# Substitutions in a nanobody against a DUF6088 family protein

The target was a DUF6088 family protein from Pseudomonadota, possibly a single domain of it: MKNISESCFYFIAGHGKGWAFSPSDLAGRFSRQQADNLLSDLTWQGKIRRVARGMYDYPRYSELLQMTLAPDIAEVAAAYARKFGWRIEVSGESALNLLGVSTQV

The starting binder was a nanobody (VHH): QVQLVESGGGLVQPGGSLRLSCAASRSISRFFDVGWYRQAPGKERESVASHIYDAFIGYADSVKGRFTISRDNAKNTVYLQMNSLKPEDTAVYYCTTFDARTSEDSWGQGTQVTVSS

Computed backbone of the complex, before any changes:
């Protein structure tokens, strides 16, 4: 039997590298207090990363660059949408910048 | 750590408008999530609007169509235009930033918005 921290991490990892999420994505498996504590612990262990306020990802690593990649902006936006039920809009002035973000470190 | 200072709050009648500004103490790059939260008396702090990575904008359902977030990276300033204000919008409004590269998390001290007859 896996402990609760391992169970939480395997749930996250099952979504794949680059997945972004919040404690609300753990509802149904863990209470909000448990989710907050588990994500804090996993972040401290270096298994996941904070990418926005109350938001985390399962980071991707580039062997070519020998570094952990920047967050996937579309995944972070999707996580916000799930958490708050928000409609996400693309900023008109930022459309060209969005095309370039994934190549920056 | 980025220091954030909000301004533009005040007392306004229902249906009125306010524009909140948030000055940042240093450059906000496109890797910053910026946003506004609010907290009414006796309630938990809630997200109002976010400008995510200078690319995506999201709003809470309660303010969609009435509030507009914007940012001016050259001026290191985040704005919240609030139109058609309602008494339930009464709260302390906080500007926030999060730098995804450093995981640095910053909050302003808040500005009071009161919507009352």

Both chains are numbered sequentially, without an antibody numbering scheme. The target's site comprised a helical face (Ile73, Val76, Ala77, Tyr80), a segment running from Trp86 to Ser94, and a basic stretch from Arg49 to Arg53. The binder's CDR2 loop lay mainly against the first two, and CDR3 against the third.

All structures and effects on binding described here were computed, not measured. Each mutant was compared with the template, the best design up to that point.

## 1. Asp33Gly

Asp33Gly, in CDR1, was computed to be unfavorable. The aspartate had only grazed target Val51, Ala52 and Tyr80, yet the mutant could not be docked with confidence. Such light contacts do not explain the loss, though glycine may have loosened the loop.

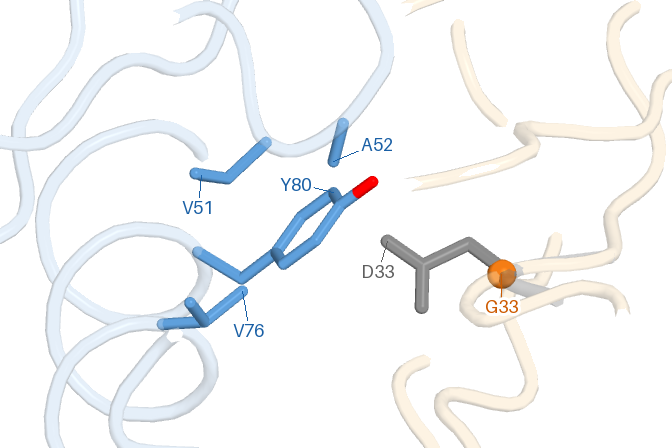
Asp33Gly laid onto the template's pose near target Val51, Ala52 and Tyr80, with the old side chain gray, the new residue orange and target residues blue. Only one of the repeated predictions is pictured each time, with dashes for its possible hydrogen bonds; the text counts only contacts that most of the models share.

## 2. Asp105Gln and Ser106Gln

With Asp105Gln and Ser106Gln in CDR3, predicted affinity was lower, and no reliable pose emerged. Asp105 had formed salt bridges with target Arg50 and Arg53, and Ser106 a backbone hydrogen bond to that Arg53. Losing the negative charge is a plausible cause, but neither substitution was tested alone.

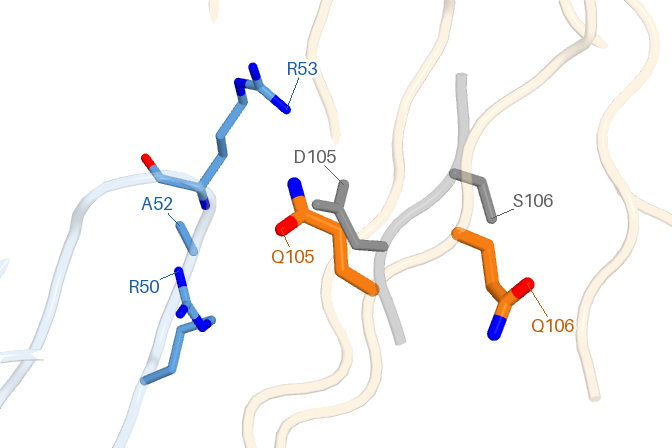
Asp105Gln and Ser106Gln beside target Arg50 and Arg53.

## 3. Ala55Leu and Phe98His

Ala55Leu in CDR2 and Phe98His in CDR3 came out behind in the prediction, leaving the binder's placement uncertain. Ala55 had paired its backbone with target Ser91 and touched Leu98, while binder Phe98 had covered target Arg50, Val51 and Ala52. Either crowding by leucine or histidine's greater polarity could have been responsible.

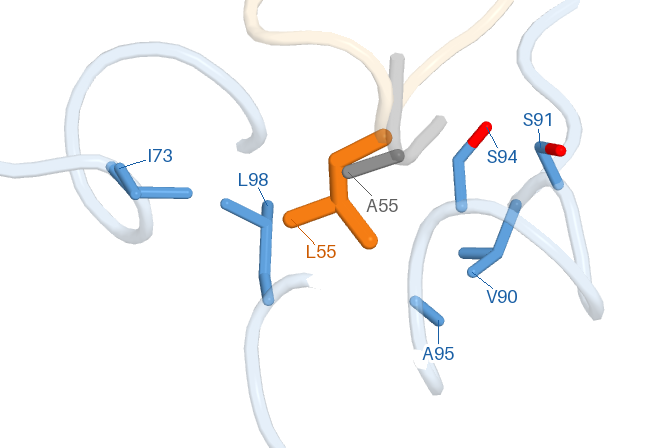
Ala55Leu near target Ser91, Ser94 and Leu98.

## 4. Tyr53Phe

Tyr53Phe, in CDR2, left predicted affinity about the same, so the template stayed. Tyrosine had hydrogen-bonded to the backbone of target Val51 and packed against Ile73 and Val76. Phenylalanine lost that bond and lay against target Pro71 and Val76, while binder Phe31 and Ala100 gained contacts. The hydroxyl appeared dispensable, perhaps because new packing compensated.

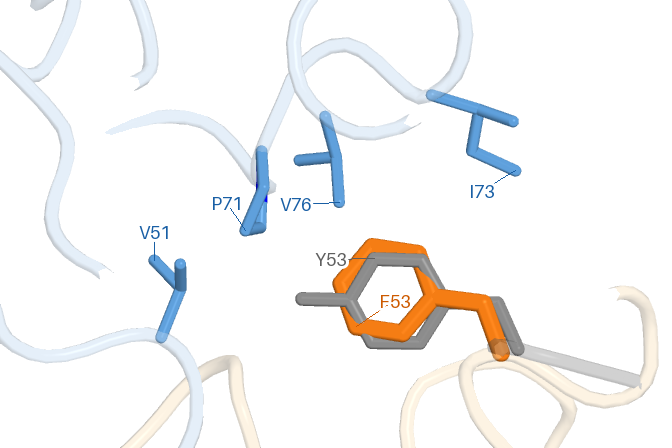
Tyr53Phe among target Val51, Pro71, Ile73 and Val76.

## 5. Tyr59Asn

Tyr59Asn, in CDR2, was computed to be favorable and became the template. The backbone hydrogen bond to target Trp86 gave way to a glancing contact, but binder Asp33 now packed against target Tyr80, and binder Ile52 against Ala77. The smaller residue may have let the binder settle onto the helix.

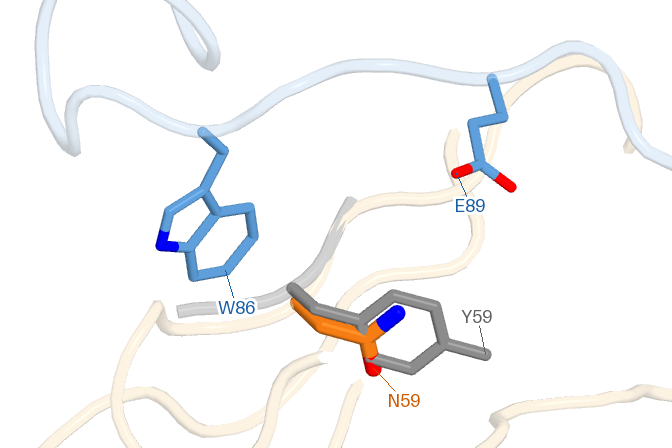
Tyr59Asn beside target Trp86 and Glu89.

## 6. Ile57Val and Thr102Arg

Predicted affinity was higher with Ile57Val in CDR2 and Thr102Arg in CDR3, and both were carried forward. Valine kept the backbone pairing and packing with target Glu89 and added Ser91, whereas position 102 made no lasting contact before or after. Binder Ile52 reached target Ile88, and binder Thr96 left target Arg53. The contacts hinted at valine, but the credit could not be divided.

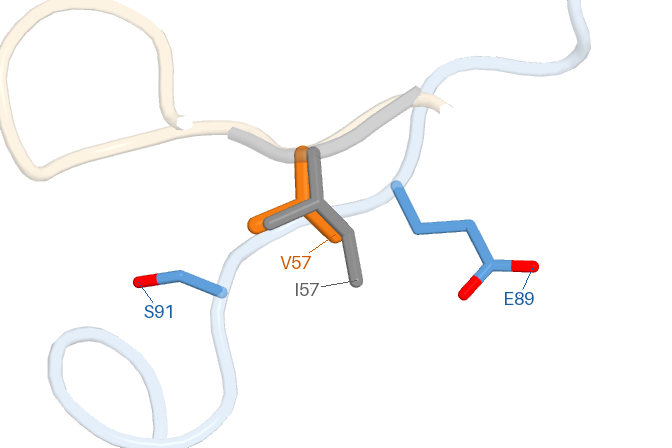
Ile57Val against target Glu89 and Ser91.

## 7. Tyr53His and Val57Ile

Tyr53His with Val57Ile, both in CDR2, came out far behind in the prediction. Histidine retained target Ile73 but lost Val76 and the bond to Val51. Isoleucine kept its backbone pairing with target Glu89 but no longer packed on it, and binder Asp33 and Ser50 lost their packing on Tyr80. Earlier templates had accommodated Ile57, making the polar histidine the likelier, though unproven, cause.

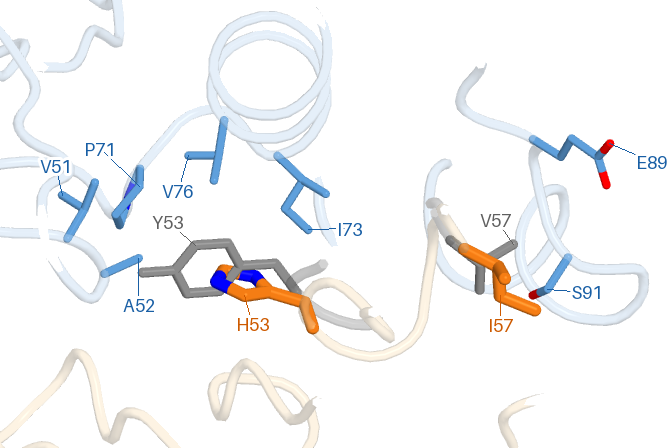
Tyr53His and Val57Ile with target Val51, Ile73, Val76, Glu89 and Ser91.

## 8. Asp33Thr

Asp33Thr was computed to be strongly unfavorable. In this template, the aspartate both packed against target Tyr80 and hydrogen-bonded to it, while threonine touched only Ala52. New CDR2 contacts with target Pro71 and Leu98 did not compensate, suggesting that the carboxylate's hold on Tyr80 mattered.

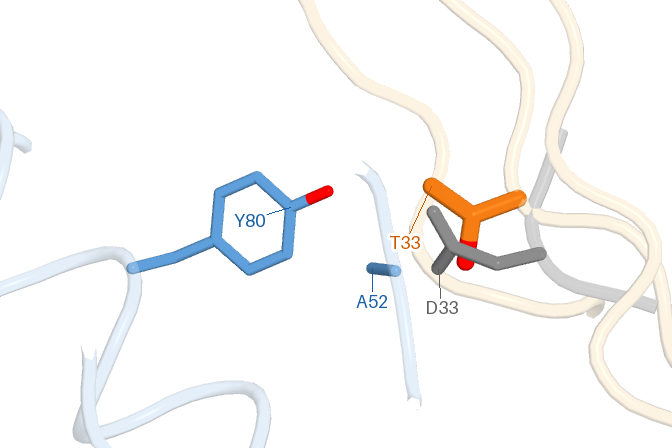
Asp33Thr near target Ala52 and Tyr80.

## 9. Phe98Met

For Phe98Met, predicted affinity was much lower, and the model found no convincing pose. Methionine is hydrophobic but flexible, and probably could not replace the flat ring lying across target Arg50, Val51 and Ala52.

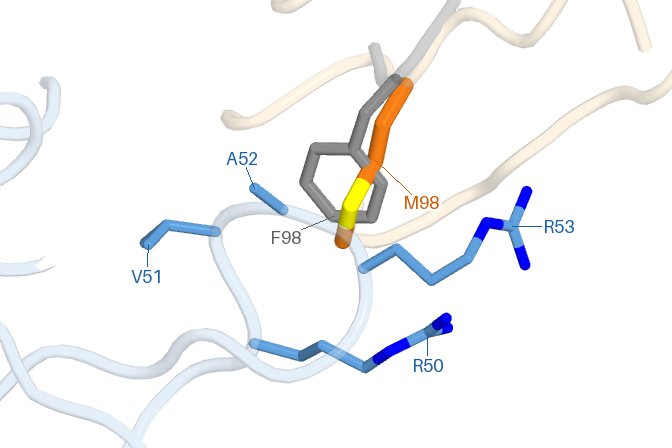
Phe98Met beside target Arg50, Val51 and Ala52.

## 10. Tyr53Gly

Tyr53Gly came out behind in the prediction. Glycine only brushed target Ile73, giving up Val76 and the bond to Val51, and the binder lost other packing on target Tyr80, Arg53 and Glu89. Given that phenylalanine had been tolerated, the missing ring was the likely problem.

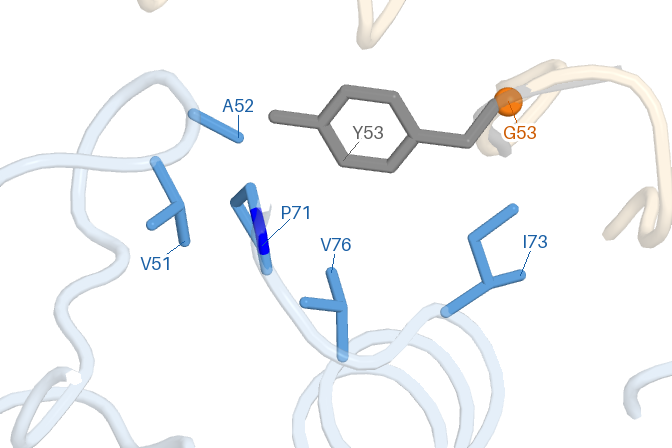
Tyr53Gly near target Val51, Ile73 and Val76.

## 11. Ala100Tyr

Predicted affinity was higher with Ala100Tyr in CDR3, which became the template. Alanine had touched only target Pro71, whereas tyrosine also reached Arg49 and Ala70. Binder Ser103 gained a backbone hydrogen bond to target Arg50, although binder Phe56 lost Ala74. The ring probably helped by covering surface that a methyl group could not reach.

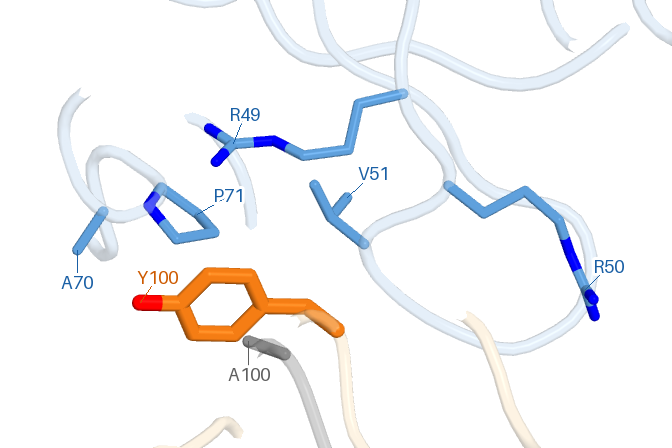
Ala100Tyr against target Arg49, Ala70 and Pro71.

## 12. Phe56Ile and Ser103Gly

Phe56Ile in CDR2 and Ser103Gly in CDR3 were together computed to be very unfavorable. Phenylalanine had bridged target Ile73 and Ala77 to Ile88, Glu89 and Val90, but isoleucine reached only the first two. Glycine lost the backbone bond to target Arg50. An underfilled hydrophobic pocket would fit this result, though either substitution may have contributed.

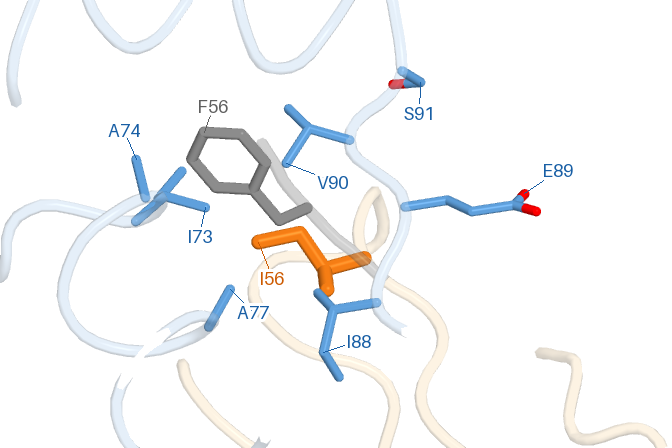
Phe56Ile among target Ile73, Ala77, Ile88 and Val90.

## 13. Ile52Leu

Ile52Leu, in CDR2, fell far behind in the prediction. Leucine kept target Val76, Ala77 and Tyr80 but missed Ile88. Binder Phe56 and Val57 also stopped packing on target Glu89, and binder His51 lost its hydrogen bond to Glu93. Since these side chains are isomers, the position of the branch apparently mattered.

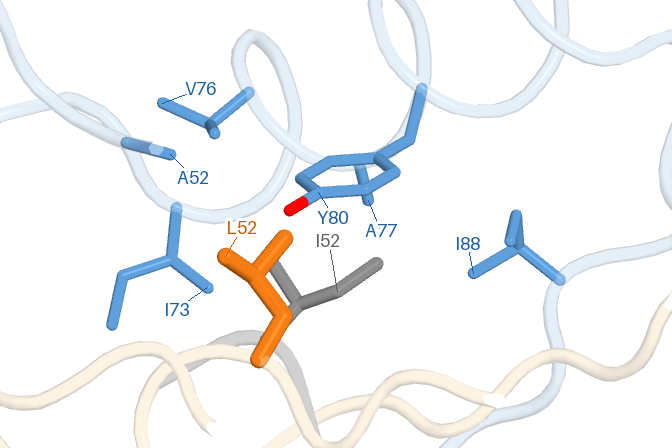
Ile52Leu among target Val76, Ala77, Tyr80 and Ile88.

## 14. Gly58Ser

Predicted affinity was sharply lower with Gly58Ser in CDR2. Glycine had skimmed target Trp86, Arg87 and Ile88. Serine packed on Trp86, while binder Ser103 lost its bond to target Arg50. These changes hardly explain so large a drop, but the backbone may have needed glycine's flexibility or close approach.

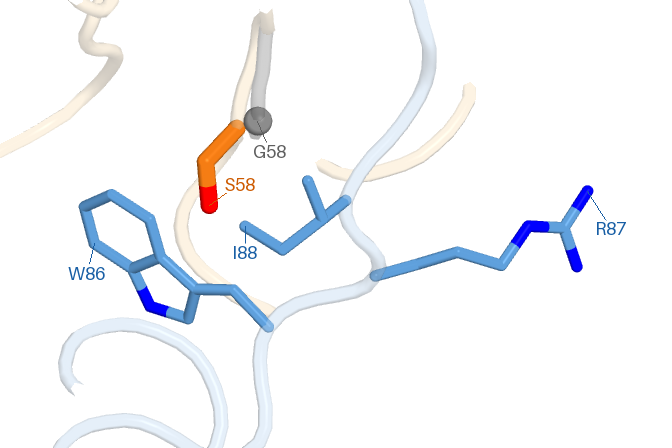
Gly58Ser beside target Trp86, Arg87 and Ile88.

## 15. Tyr53Arg

Tyr53Arg was computed to be highly unfavorable. Arginine preserved the hydrogen bond to target Val51 and the packing on Ile73, but lost Val76, and binder Asp33 and Ser50 lost their packing on Tyr80. The bond alone was evidently insufficient, and a charge probably suited this hydrophobic patch poorly.

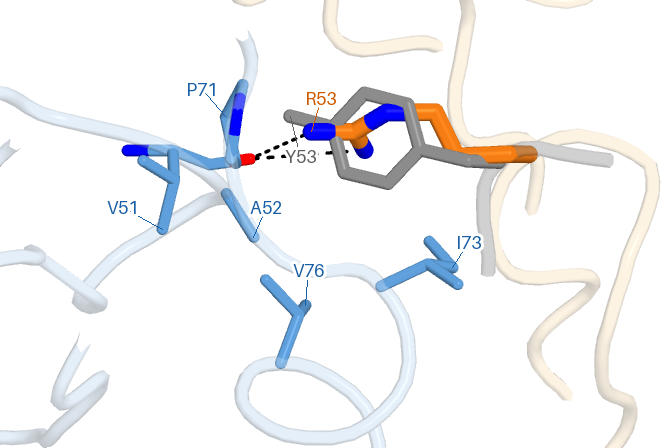
Tyr53Arg near target Val51, Ile73 and Val76.

## 16. Ser50Ile

Ser50Ile, in CDR2, came out behind in the prediction. Isoleucine kept serine's contact with target Tyr80 and added Trp86, but binder Ser103 lost its bond to target Arg50. The extra bulk may have nudged the binder out of position.

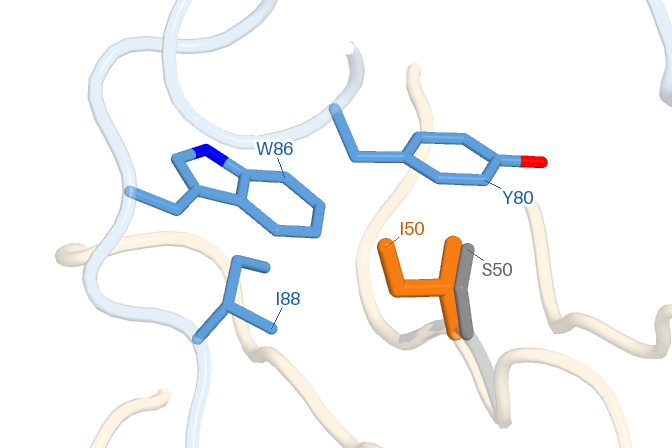
Ser50Ile near target Tyr80, Trp86 and Ile88.

## 17. Asp33Glu

With Asp33Glu, predicted affinity was lower. Glutamate kept the packing on target Ala52 and Tyr80 and the hydrogen bond to Tyr80. However, backbone bonds from binder Asp54 to target Ser94 and from binder Ser103 to target Arg50 disappeared, perhaps because the longer side chain shifted the binder.

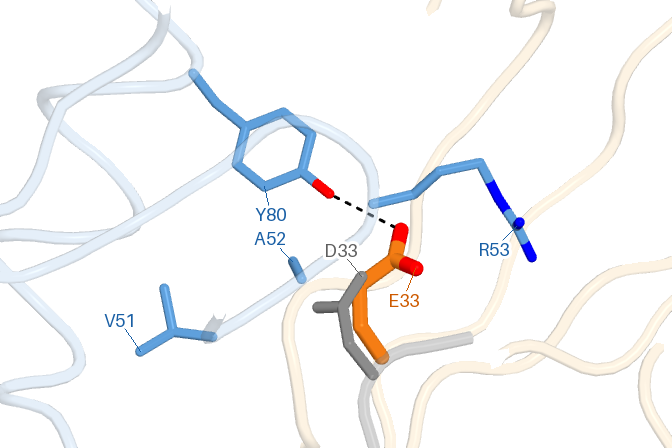
Asp33Glu beside target Ala52 and Tyr80.

## The final design and what the target wants

The best design was mutant 11, carrying Ile57Val, Tyr59Asn, Ala100Tyr and Thr102Arg. It came out far ahead of the start in the prediction, with a confidently modelled interface.

Its sequence was: QVQLVESGGGLVQPGGSLRLSCAASRSISRFFDVGWYRQAPGKERESVASHIYDAFVGNADSVKGRFTISRDNAKNTVYLQMNSLKPEDTAVYYCTTFDYRRSEDSWGQGTQVTVSS

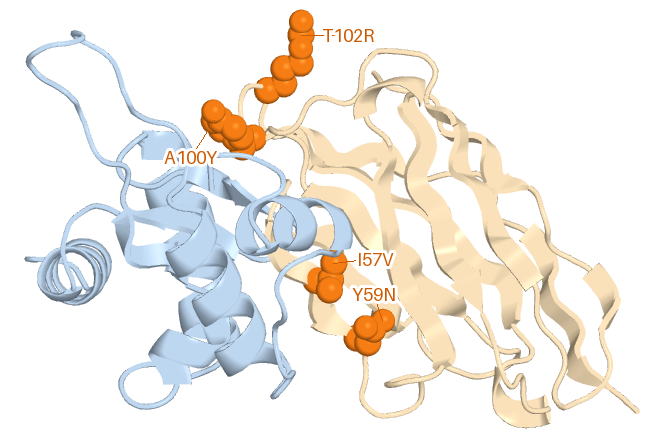
The final complex, with the target pale blue, the binder pale orange and side chains that differ from the start as orange spheres.

The predictions favored a closely fitted hydrophobic core in CDR2. Binder Ile52 and Phe56 bridged the target's helix and Ile88, while tyrosine or phenylalanine at binder position 53 covered target Val76. Backbone bonds from binder Ala55 and Val57 to target Ser91 and Glu89 secured the edge. Nearby, small residues were preferred (Ser50, Gly58 and Asn59), as was the short carboxylate of binder Asp33 facing target Tyr80.

Along the target's basic stretch, the predictions favored aromatic rings at binder positions 98 and 100, and probably a negative charge at 105, between target Arg50 and Arg53. They argued against removing the ring at binder position 53 or 98, changing the branching at 52, adding bulk at 50 or 58, and swapping Asp33 for a neutral or longer residue.